Biochemist: The target is a HIT domain-containing protein from the Terrabacteria group: MSPTIPERIEAARAGANPTVVCRMPSGWVVLCDMQFLSGYCILLSDPPVPSLNDLSRSLRAEYLCDMAIVGDALMEVTGAYRINYAIAGNTDPYLHAHIVPRYLSEPEALRKGLPWSHPKEEMDTILFDAERDRPLMEKLREAIQKRL
The starting antibody Fv, numbered sequentially along each chain, is: VH: DVQLQESGPSLVKPSQTLSLTCSVTGDFLIGRFLSWIRKFPGNRLEYMGYVMRTGDTNYNPSLKSRISITRDTSKNQYYLDLNSVTTEDTATYYCANHTLEYWGQGTLVTVSA VL: DIVLTQSPATLSVTPGNSVSLSCRASQSVKVQLHWYQQKSHESPRLLIKAAKFRASGIPSRFSGSGSGTDFTLSINSVETEDFGMYFCQQSYDDPWTFGGGTKLEIK

Folding the sequences together gives this model.
Amino acid sequence: MSPTIPERIEAARAGANPTVVCRMPSGWVVLCDMQFLSGYCILLSDPPVPSLNDLSRSLRAEYLCDMAIVGDALMEVTGAYRINYAIAGNTDPYLHAHIVPRYLSEPEALRKGLPWSHPKEEMDTILFDAERDRPLMEKLREAIQKRL
Amino acid sequence: DVQLQESGPSLVKPSQTLSLTCSVTGDFLIGRFLSWIRKFPGNRLEYMGYVMRTGDTNYNPSLKSRISITRDTSKNQYYLDLNSVTTEDTATYYCANHTLEYWGQGTLVTVSA
Amino acid sequence: DIVLTQSPATLSVTPGNSVSLSCRASQSVKVQLHWYQQKSHESPRLLIKAAKFRASGIPSRFSGSGSGTDFTLSINSVETEDFGMYFCQQSYDDPWTFGGGTKLEIK
């Protein structure tokens, strides 16, 4: 049911992907479908390649630097005390980076774990909402663009 | 969007330095790297190298110490210098972004006496 | 350096027919192989990125396939605007290299 990475990129290019925050040199910044940690972003590589290791050294450096810029922007526009980064791809095998803000307001038992240790019910029900999330997305776009 | 344009002399004498400028507008998609590529008569393309916005460079070993790629971020301009040119350096020179998706229109440089 | 060998060097085709252009790498470039078109007096135009993904605005008659060392650009039902040079390029290892090109011309 969920779109694949290439499908999300095609929709982004067509202006039909409501989760898009902005374009960066290495790809597209989107909000994740799950928003149990507000501001949870994904950097979608464009061109879509199978993994981080399928980028040339110079393109890989650009992608990783773009990922960090998104993290810096998130620190500016949210109250996050730390950003978690993860690159996996076992389910959708196209390069994408999870960029997840962490908050001191999270329950103490969960703050030391991975973001996905949050209750499954929260992850399944606290989802992206275009109206709710628009103000954050606008601030994040501006924060990213001034750092490019 | 992004526009790249090469400029510089169209004729250079052997043993001199070939110097070109790439002017960029709409630069947020250029990223941290700007590339130079040349196309020889006979349709052979050669990737020459890149410069990062930090000033760090990576050059094609075939050009060794003859090449210098630099930038002026305040002017959003990038520069190619190729020393000690010969007639074999006659080519159309292009600048492009690092993914080679956006290219300038190219400038033909002829090296002859 | 990774050598990219394109074949054929010249391909003559009647508009409406389909063609395939070959690019072979001297060692694996995984999927980091890209295709460009260059018409007379124009800059190279990116057609296919990462072996199989069409660049923005590229007609669906263009498609790419392959991985590792063997890659193909296919053009279904060639149109008169398609004539010109076609180049492959690898971004797997430094220095990046281009193939020698295939000239697509009217039969």

Structural biologist: All structures and changes in binding here are computed, not measured.

Biochemist: What do H:F28S and H:L29T do in the heavy chain's CDR-H1?

Structural biologist: Predicted binding is about the same, so the starting design remains the template. H:F28 rests against the target's L148 and H:L29 against R23, while their smaller, polar replacements only graze the target. Those hydrophobic contacts seem to contribute little.

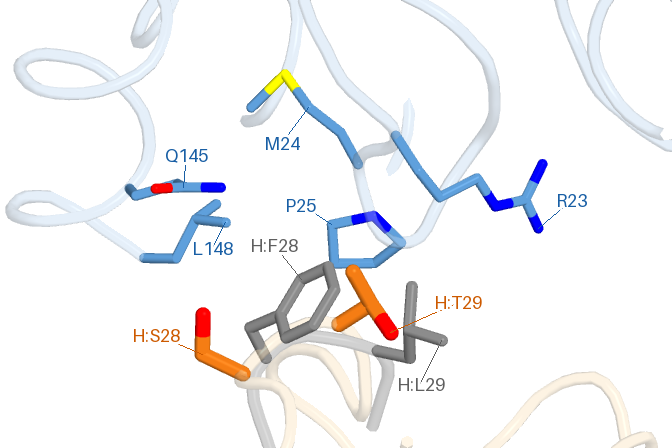
H:F28S and H:L29T near R23, Q145 and L148, with old side chains gray, new ones orange and target residues blue. Each close-up shows one of several predicted models, with close polar atoms joined by dashes; some don't hold up in repeat predictions, and the text doesn't count them.

Biochemist: And L:K30E with L:W96F, in the light chain's CDR-L1 and CDR-L3?

Structural biologist: This variant is predicted to bind worse. L:K30 forms a salt bridge with D54, and L:W96 lies against L59. Glutamate could repel D54, but the variant cannot be placed reliably, so that is an inference.

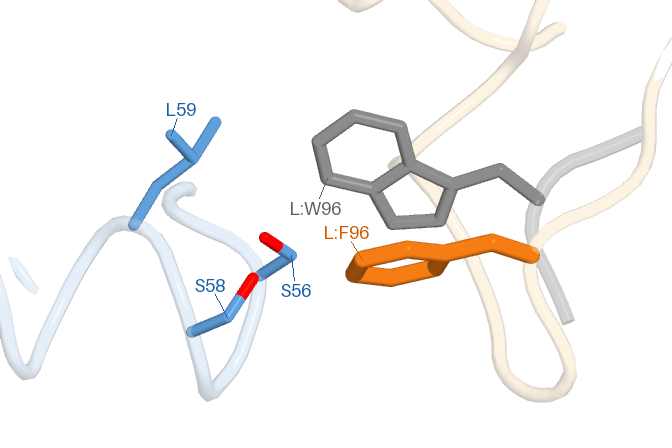
L:W96F beside S56, S58 and L59.

Biochemist: What about H:F28W with L:K52D in CDR-L2?

Structural biologist: The pair is expected to reduce affinity. In the template, H:F28 meets L148 and L:K52 just brushes Y94. The variant's position is uncertain, and these modest contacts don't explain the loss.

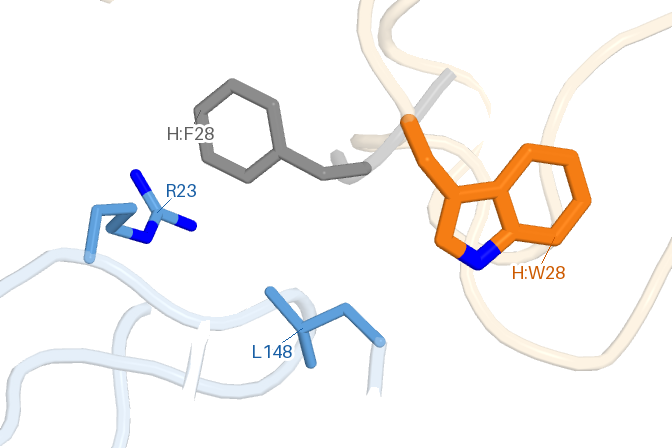
H:F28W near R23 and L148.

Biochemist: How do H:R32W in CDR-H1 and L:F53T in CDR-L2 fare?

Structural biologist: They are predicted to bind worse. H:R32 makes salt bridges with E62 and D66 on a target helix, while L:F53 nestles against P6, P48 and Y94. There is no dependable model of the variant, but losing either the charge or the ring could be costly.

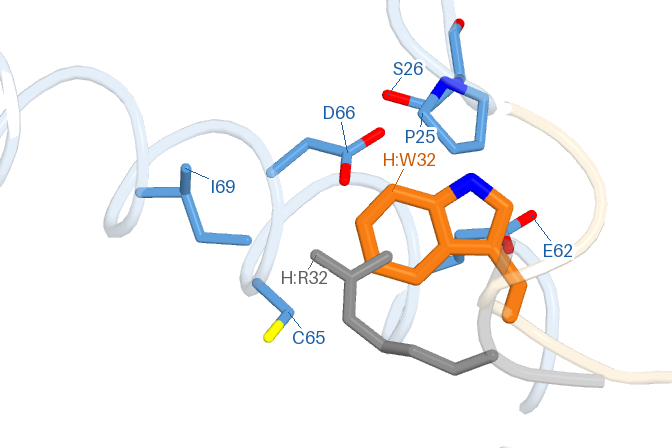
H:R32W near E62, C65 and D66, with the variant overlaid on the template's pose.

Biochemist: Suppose we combine H:R32M, L:K30Y and the framework mutation L:K49I?

Structural biologist: That is expected to reduce affinity. The original side chains pair with E62 and D66, with D54, and with D46, respectively. Neutral replacements cannot form those salt bridges, a plausible cause, though the binding geometry is unresolved.

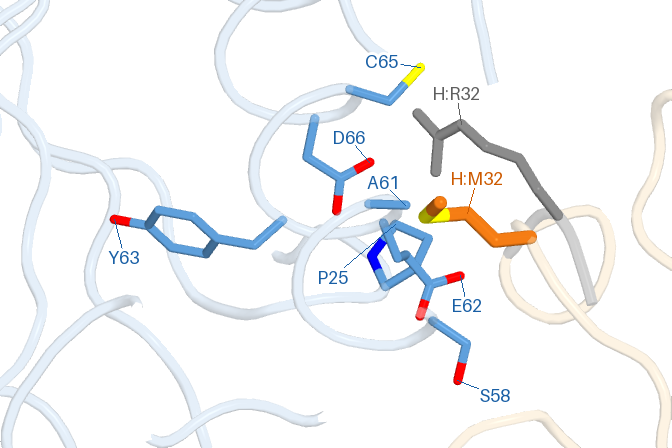
H:R32M near E62, C65 and D66, superimposed on the template's pose.

Biochemist: What happens with H:F33Y in CDR-H1 and L:A50L in CDR-L2?

Structural biologist: The variant is predicted to bind worse. H:F33 sits against S58 and E62, and L:A50 skims the loop from P47 to V49. Both mutations add bulk, so crowding is possible, but no trustworthy pose emerges to show it.

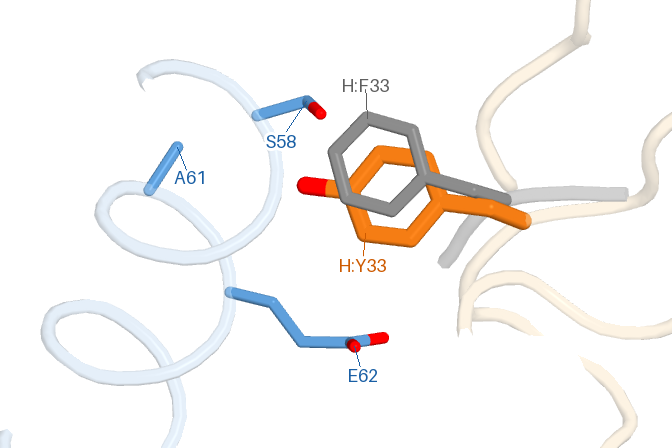
H:F33Y near S58, A61 and E62, laid onto the template's pose.

Biochemist: And L:Q32M in CDR-L1 with L:K49R?

Structural biologist: These are expected to enhance affinity greatly, and the variant becomes the template. L:M32 gives up glutamine's hydrogen bonds to the backbone of D54 and S56 but keeps contact with L55. L:R49 retains the D46 salt bridge and P47 contact, and now lies against R13. Despite their like charges, arginines can stack their flat ends, which may help here. Meanwhile, H:H98 in CDR-H3 trades S58 for P25, so the gain cannot be assigned to one contact.

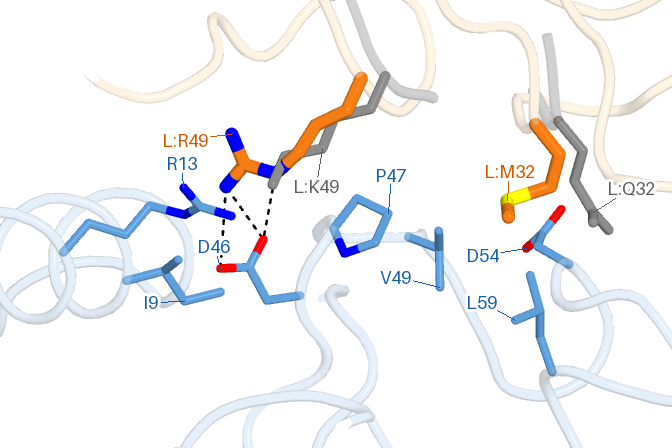
L:K49R and L:Q32M with R13, D46, P47, V49 and D54.

Biochemist: What of H:G31R in CDR-H1 with H:E101D in CDR-H3?

Structural biologist: That combination is predicted to bind far worse. H:E101 forms a salt bridge with R13, which the shorter aspartate apparently cannot reach. H:G31 lightly touches P25 and E62, whereas arginine finds no lasting partner. H:H98 also loses its hold on P25.

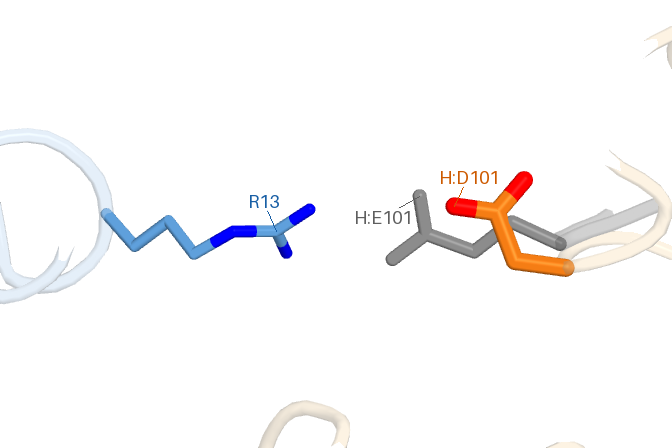
H:E101D beside R13.

Biochemist: How about H:Y50T in CDR-H2 and L:F53H?

Structural biologist: They are expected to reduce affinity sharply. H:Y50 only grazes S58 in this template, but L:F53 covers P6, P48 and Y94. The more polar histidine may suit that patch poorly, although the variant's placement is too uncertain to tell.

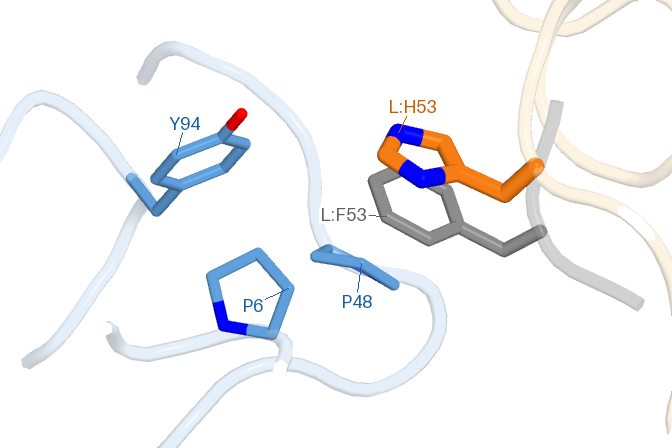
L:F53H near P6, P48 and Y94.

Biochemist: What comes of H:F28N with L:S91D in CDR-L3?

Structural biologist: This variant is predicted to bind better and becomes the template. H:F28 has been touching R23 and Q145, while asparagine merely brushes Q145. L:D91 exchanges a backbone hydrogen bond to S56 for contact with L59. In CDR-H2, H:Y50 and H:M52 settle against S58, and H:R53 leaves L148 to pair with E62, while H:R32 loses D66. The benefit may come from this rearrangement.

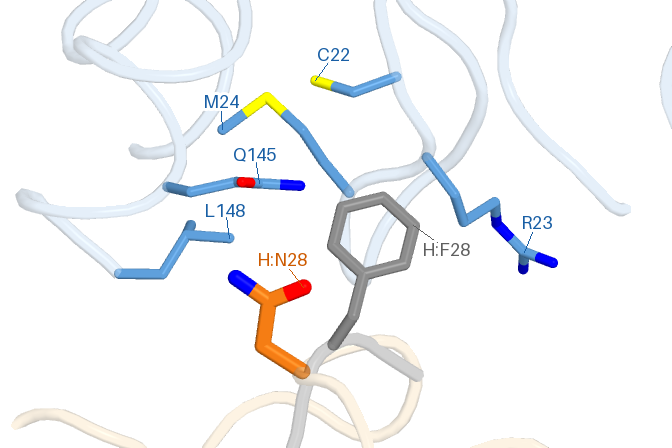
H:F28N near R23, Q145 and L148.

Biochemist: And H:D56E in CDR-H2, together with L:P95D and L:W96L in CDR-L3?

Structural biologist: The three are expected to enhance affinity substantially, giving a new template. None of the new side chains touches the target consistently, and L:W96's contact with L59 disappears. H:R32 regains its salt bridge and backbone hydrogen bond with E62 and its contact with C65, while CDR-H2 loses contacts with S58 and E62. The effect looks indirect, perhaps through reshaping CDR-L3.

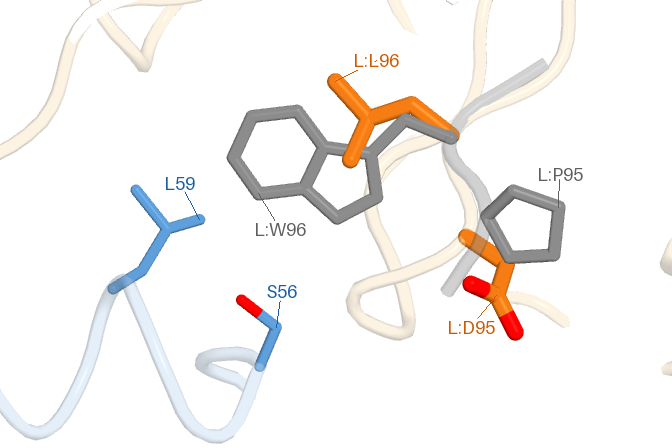
L:W96L and L:P95D near S56 and L59.

Biochemist: What do H:H98R, L:M32N and L:R49K do?

Structural biologist: Together they are predicted to bind worse, so the template stays. H:R98 keeps the S58 hydrogen bond and adds one to S56. L:N32 swaps methionine's contact with V49 for a hydrogen bond to the D54 backbone. L:K49 still pairs with D46, but no longer rests on R13 and sits near the positive charges of both R13 and R23. The links from H:E101 and L:S56 to R13, and from H:Y102 to R23, vanish, which probably outweighs the new hydrogen bonds.

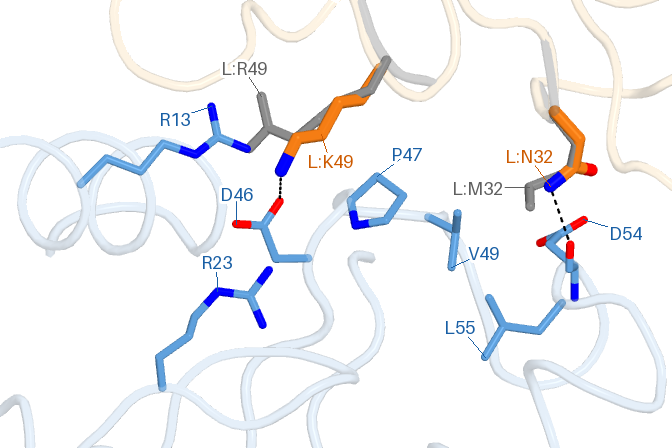
L:R49K and L:M32N with R13, R23, D46, V49 and D54.

Biochemist: What about H:F33I and L:F53V, plus L:Y92F in CDR-L3?

Structural biologist: A large drop in affinity is expected. H:I33 keeps S58 but loses E62, and L:V53 keeps P48 but loses P6 and Y94. Either ring at L:92 hardly reaches S56. The likeliest explanation is that branched side chains cover less surface than the phenylalanines do.

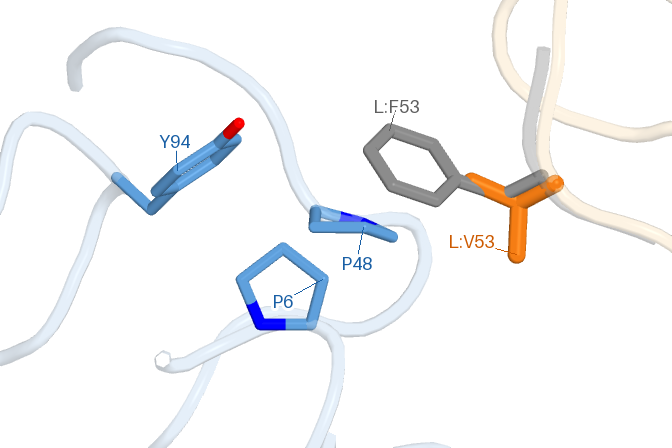
L:F53V beside P6, P48 and Y94.

Biochemist: And L:R49Y with L:D94V in CDR-L3?

Structural biologist: That variant is predicted to bind much worse. Tyrosine cannot replace the salt bridge to D46, and valine's side chain cannot reproduce the hydrogen bonds L:D94 makes with S56 and S58. Either loss could matter, though the variant has no well-defined pose.

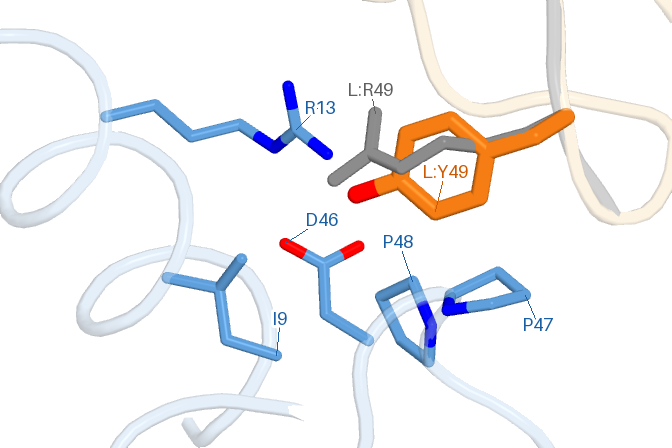
L:R49Y near R13, D46 and P47, overlaid on the template's pose.

Biochemist: Which design comes out best overall?

Structural biologist: The template carrying H:F28N, H:D56E, L:Q32M, L:K49R, L:S91D, L:P95D and L:W96L. It has a confidently modelled interface and is predicted to bind far better than the start: VH: DVQLQESGPSLVKPSQTLSLTCSVTGDNLIGRFLSWIRKFPGNRLEYMGYVMRTGETNYNPSLKSRISITRDTSKNQYYLDLNSVTTEDTATYYCANHTLEYWGQGTLVTVSA VL: DIVLTQSPATLSVTPGNSVSLSCRASQSVKVMLHWYQQKSHESPRLLIRAAKFRASGIPSRFSGSGSGTDFTLSINSVETEDFGMYFCQQDYDDDLTFGGGTKLEIK

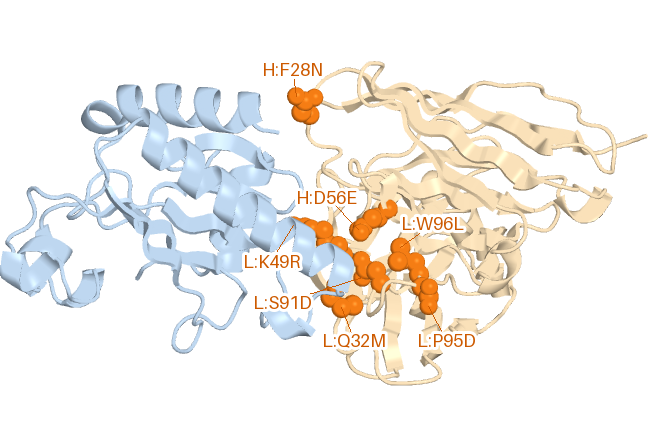
The final complex, with the target pale blue, the binder pale orange and mutated side chains as orange spheres.

Biochemist: So what does this target want from a binder?

Structural biologist: The predictions favor matched charges: H:R32 for E62 and D66, L:K30 for D54, L:R49 for D46 and alongside R13, and a glutamate at H:101 long enough to reach R13 and R23. They favor phenylalanine at L:53 over P6, P48 and Y94, and at H:33 against S58 and E62. Methionine at L:32 suits V49, while H:H98 and L:D94 supply hydrogen bonds around S56 and S58. Large aromatics appear dispensable at H:28 and L:96.

They disfavor removing those charges, shortening H:E101, or replacing either phenylalanine. Since every variant changes several residues at once, each single-position preference remains an inference.